Student: One asparagine, in a loop of this THIF-type NAD/FAD binding fold domain-containing protein from Bacillota, sits in a cluster of hydrogen bonds with an 86-residue minibinder. Here are the sequences.

Target: MKKKDKTSWNDYEEIFPFIVQIGTGGTGGYLVQHIAQLLGTTGQPATYVVADPDVIEEKNLGNQLFLKSEVGMKKAEVLAQRYSYAYNLDIRSFTDRYIESVEDIRSLFNQDYMDVGQGGFSNKLLLPILIGCVDNNFSRQIMHEFFQQYPGIYIDAGNEATEVPADWQTRAKSEWTEAELQTFKESGWSGQVVTGVNLNLAKLPAVGEVYPDILEDNGSIRPSSLSCTQLTASEPQRLIVNKFAATAILSVLTEIVEDHTVSRHVTFFHAKKGYMRSTEAGVEA

Starting binder: GSYTPEEQEIKNEIMDYLEEYKQELKEFIEKHGGNLTEKMEKIIAVIRMHMERVEEALDNYDLKKAIRELDKVSIHLFKLELKGDQ

How do they meet?

Tutor: That is target Asn200, hydrogen-bonded by binder Tyr17 and Tyr21 in helix 1 and Leu70, Asp71 and Ser74 in helix 3. Further along helix 3, Ile75 and Phe78 rest on a hydrophobic patch of the target. Every structure and binding outcome here comes from computation, not experiment. Each step is compared with the reference, the best design so far.

Student: What does the binder substitution p.Ile75Val do?

Tutor: The predicted effect is strongly negative, so the starting design remains the reference. Ile75 packs against target Leu126, Pro128, Pro151 and Leu199; with valine, the binder has no reliable placement. Valine is only one carbon smaller, which suggests this patch needs close filling, though there are no new contacts to check that against.

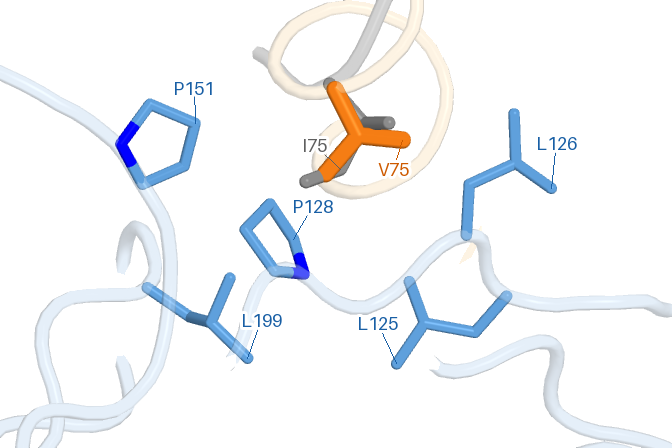
Binder p.Ile75Val near target Leu126, Pro128, Pro151 and Leu199, with the old side chain gray, the new one orange and target residues blue. Here and below, any dashes link polar atoms that lie close in one sampled model; the description keeps to bonds found in a majority of the models.

Student: And p.Ile75Leu with p.Phe78Trp?

Tutor: That pair is predicted to bind far more weakly and is dropped. Phe78 normally lies against target Phe109, Pro128, Phe146, Tyr150 and Pro151. Now the binder shifts: Leu75 meets target Val266, Arg277 and Thr279, Trp78 meets Tyr275 and Arg277, and binder Arg68 leaves target Asp11 and Tyr12. Both replacements are hydrophobic, so shape may be the problem, but neither can be blamed individually.

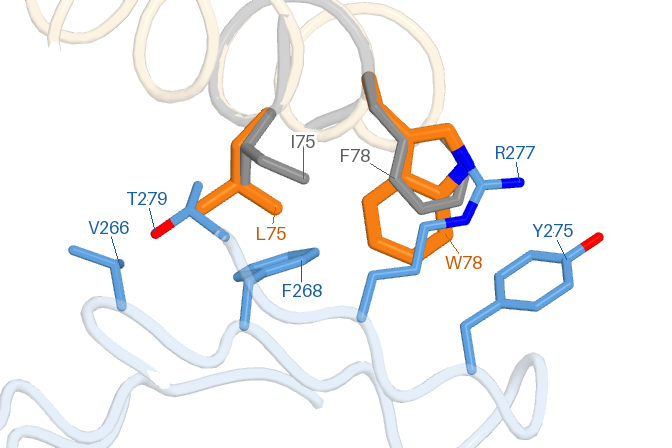
Binder p.Ile75Leu and p.Phe78Trp near target Val266, Tyr275, Arg277 and Thr279, with the old binder overlaid on the new pose.

Student: What about p.Ser74His?

Tutor: Predicted binding is weaker, and serine stays. Histidine keeps the hydrogen bond to target Asn200 and adds packing against it and Pro151, while binder Ile10 reaches target Met1. Added contact need not help; perhaps the ring is too bulky here.

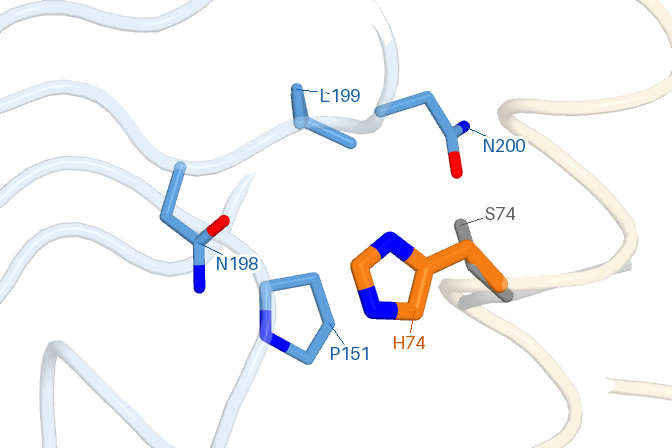
Binder p.Ser74His beside target Pro151, Leu199 and Asn200.

Student: How does p.Glu81Ile fare, near the end of helix 3?

Tutor: It is predicted to bind more tightly and becomes the reference. Glutamate's backbone hydrogen bond to target Arg106 gives way to isoleucine packing on target Tyr150. Binder Gln86 also engages target Asn110, although Ile75 loses touch with Leu199. A nonpolar side chain plausibly suits that aromatic neighbour better than a carboxylate.

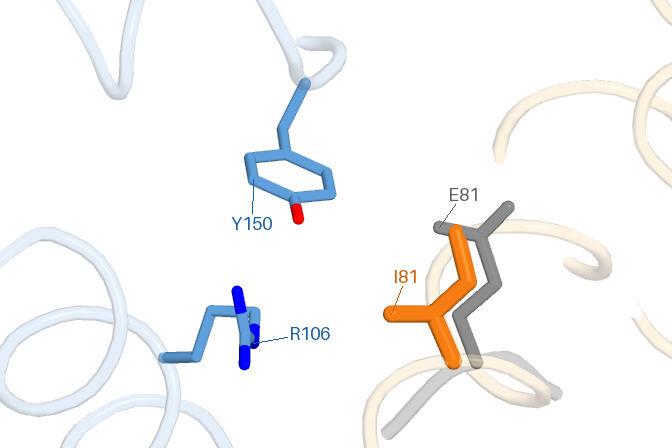
Binder p.Glu81Ile with target Arg106 and Tyr150.

Student: What happens with p.Gln86Asn, at the binder's tail?

Tutor: The prediction is essentially unchanged, so glutamine stays. The shorter amide still hydrogen-bonds to target Asn110 but no longer packs against it, while binder Lys79 gains contact with target Leu126. Either length seems acceptable.

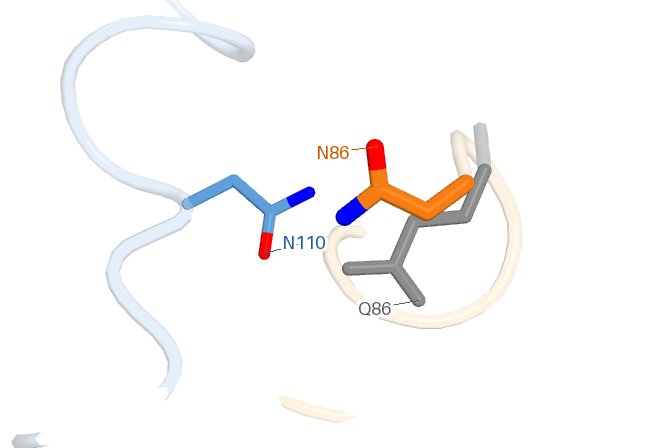
Binder p.Gln86Asn beside target Asn110.

Student: And p.Lys79Phe, back in helix 3?

Tutor: The predicted effect is positive, making this the new reference. Lysine hydrogen-bonds to the backbone of target Met114, whereas phenylalanine nestles against target Phe18, Tyr113 and Leu126. Those aromatic and aliphatic surroundings probably favor a ring over a charge. Nearby, binder Ile75 exchanges target Pro128 for Leu125 and Leu199, and binder Lys39 reaches Met114. The gain comes despite losing Ile81's contact with Tyr150 and Gln86's hydrogen bond to Asn110.

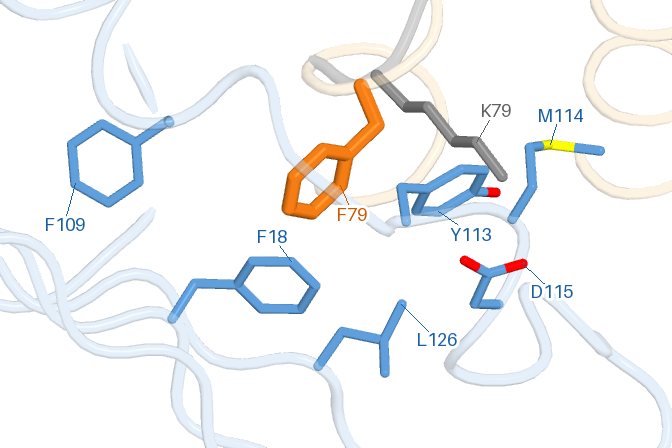
Binder p.Lys79Phe among target Phe18, Phe109, Tyr113, Met114 and Leu126.

Student: What does p.Ser74Asp do?

Tutor: It is predicted to bind much more weakly and is discarded. Aspartate touches target Pro151 and makes no hydrogen bond to Asn200. A likely cost is placing a negative charge, which prefers water, against a nonpolar ring without a compensating partner.

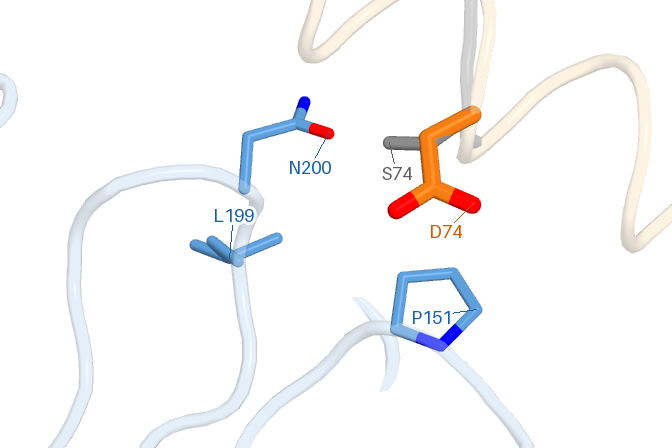
Binder p.Ser74Asp near target Pro151, Leu199 and Asn200.

Student: How about p.Asp71Asn together with p.His76Ala?

Tutor: Tighter binding is predicted, and both substitutions join the reference. Asn71 keeps aspartate's contacts with target Leu199 and Asn200 and adds a hydrogen bond to target Tyr12. Ala76 still touches target Tyr113, but lacks histidine's hydrogen bond to it and its contact with Gln118. Elsewhere, binder Lys39 trades Met114 for a salt bridge with target Asp112, binder Val46 meets Met114, and binder Lys72 bonds to the backbone of target Lys124. A neutral amide may be easier to bury, or alanine may allow closer seating; this step cannot separate the two.

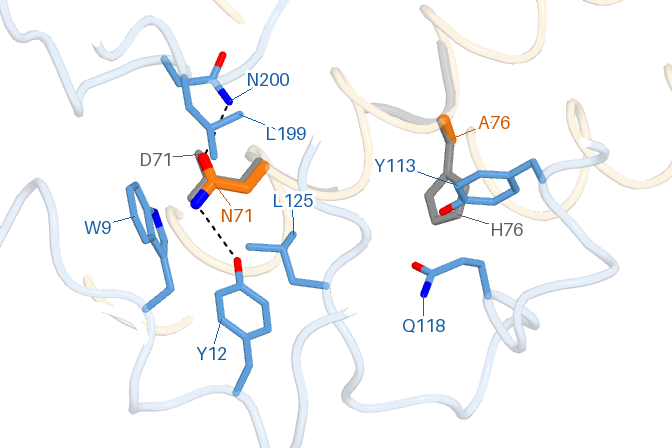
Binder p.Asp71Asn and p.His76Ala with target Tyr12, Tyr113, Gln118, Leu199 and Asn200.

Student: And p.Ser74Val?

Tutor: The predicted effect is neutral, so serine is retained. Valine gives up the hydrogen bond to target Asn200 and leans on Pro151 instead. That bond therefore looks dispensable, especially as histidine keeps it and still loses ground. The references differ, but the variants together suggest that position 74 suits something small and uncharged.

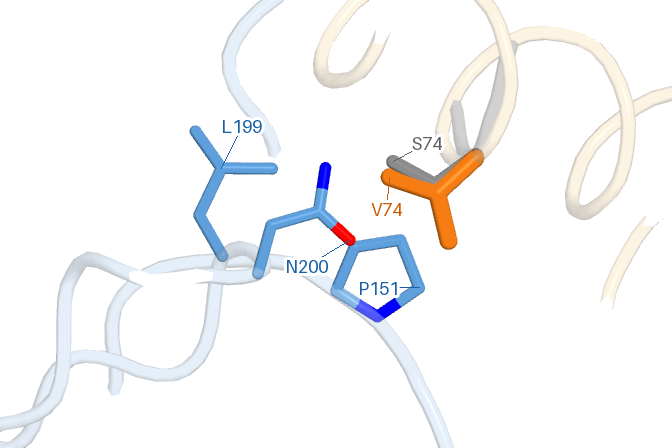
Binder p.Ser74Val next to target Pro151, Leu199 and Asn200.

Student: What comes of p.Asp85Tyr with p.Gln86Tyr?

Tutor: Predicted binding hardly moves, and neither is kept. Tyr85 replaces a salt bridge to target Arg106 with packing against it. Tyr86 trades the hydrogen bond to target Asn110 for packing on Ser107 and Asn110 and bonds to the backbones of Glu103 and Ser107. Binder Phe79 loses a contact with target Phe109. The gains and losses may simply cancel.

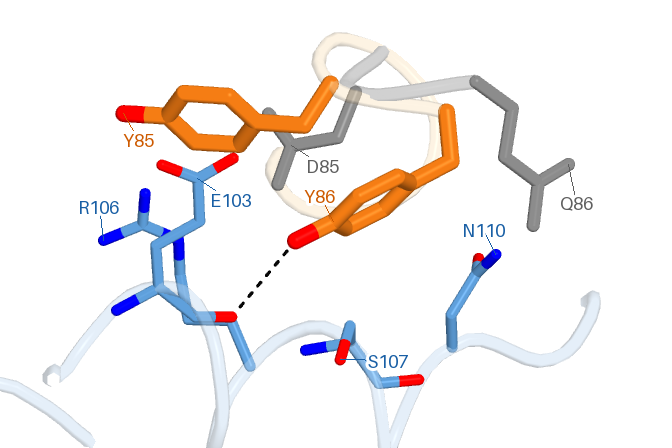
Binder p.Asp85Tyr and p.Gln86Tyr with target Glu103, Arg106, Ser107 and Asn110.

Student: What about p.Val46Thr, in helix 2?

Tutor: There is no real predicted change, and valine stays. Valine packs against target Met114, while the similarly shaped but more polar threonine only grazes Tyr113, Met114 and Gln118. That packing apparently contributes little.

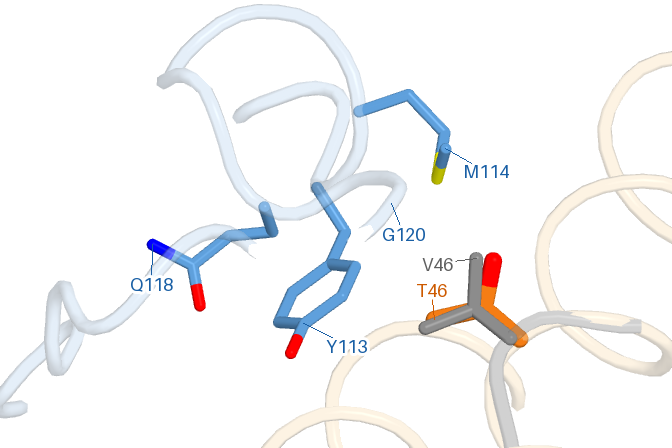
Binder p.Val46Thr near target Tyr113, Met114, Gln118 and Gly120.

Student: And p.Ile43Met with p.Met49Thr, in the same helix?

Tutor: The pair is predicted to bind about as tightly as the reference, which stands. Met43 covers target Tyr113 and Met114 just as isoleucine does. The shorter Thr49 loses methionine's contact with target Gly120 and finds no lasting replacement. This edge of the interface seems forgiving.

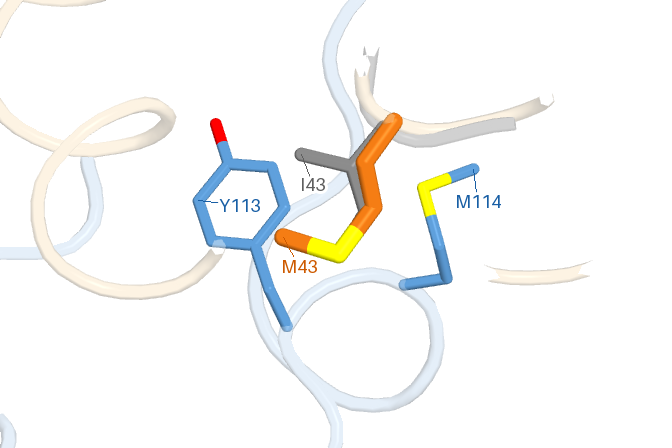
Binder p.Ile43Met beside target Tyr113 and Met114.

Student: How do p.Leu70Pro and p.Lys83Arg fare together?

Tutor: Their predicted effect is sharply negative, and both are rejected. Pro70 preserves leucine's packing and backbone hydrogen bond with target Asn200. Lys83 only brushes target Asp112, and Arg83 has no consistent partner. However, binder Tyr17 loses its hydrogen bonds to target Lys203 and the Asn200 backbone, and binder Arg68 stops packing on Asp11; new contacts with target Met1, Tyr113 and Met114 do not compensate. Proline lacks the backbone NH that a helix needs, so distortion of helix 3 is plausible, though the substitution is not tested alone.

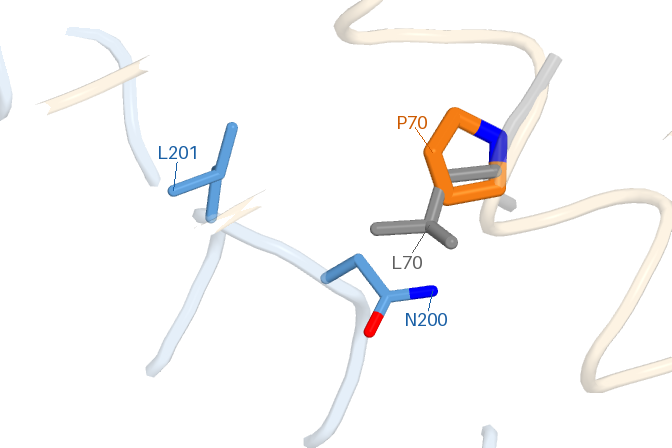
Binder p.Leu70Pro near target Asn200 and Leu201.

Student: What does p.Arg68Met do?

Tutor: The predicted effect is negligible, so arginine remains. Methionine keeps the packing on target Asp11 and Tyr12 and the backbone hydrogen bond to Tyr12. It cannot form arginine's salt bridge with Asp11, but binder Lys64 picks that up, possibly masking the loss.

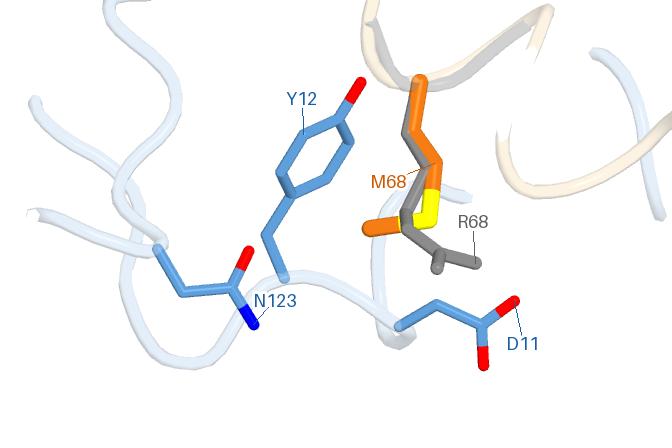
Binder p.Arg68Met with target Asp11, Tyr12 and Asn123.

Student: Which design is best overall?

Tutor: The one carrying p.Asp71Asn, p.His76Ala, p.Lys79Phe and p.Glu81Ile. It is predicted to bind far more tightly than the start, with a confidently modelled interface.

Final binder: GSYTPEEQEIKNEIMDYLEEYKQELKEFIEKHGGNLTEKMEKIIAVIRMHMERVEEALDNYDLKKAIRELNKVSIALFFLILKGDQ

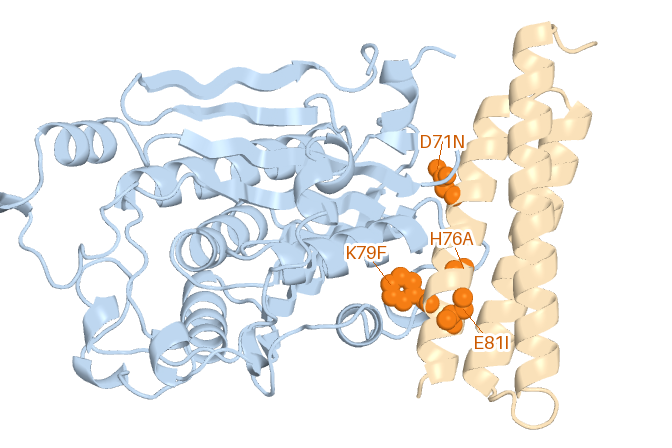
The whole final complex, with the target pale blue, the binder pale orange and side chains that differ from the start as orange spheres.

Student: So what does this target want from a binder?

Tutor: The predictions favor a closely fitted hydrophobic face on helix 3: Ile75 against target Leu125, Leu126, Pro128, Pro151 and Leu199; Phe78 against Phe109, Phe146, Tyr150 and Pro151; and Phe79 against Phe18, Phe109, Tyr113 and Leu126. They also prefer isoleucine to glutamate at binder position 81, though its lack of a steady final contact leaves the reason uncertain.

Around target Asn200, the favored design keeps binder Tyr17, Tyr21 and Leu70, a small uncharged residue at 74, and the neutral amide Asn71, whose benefit is seen only alongside Ala76. Binder positions 43, 46, 49, 68, 85 and 86 tolerate the changes tried without improving. The predictions disfavor shortening Ile75, reshaping 75 and 78 together, bulk or negative charge at 74, and the pair that puts proline into helix 3.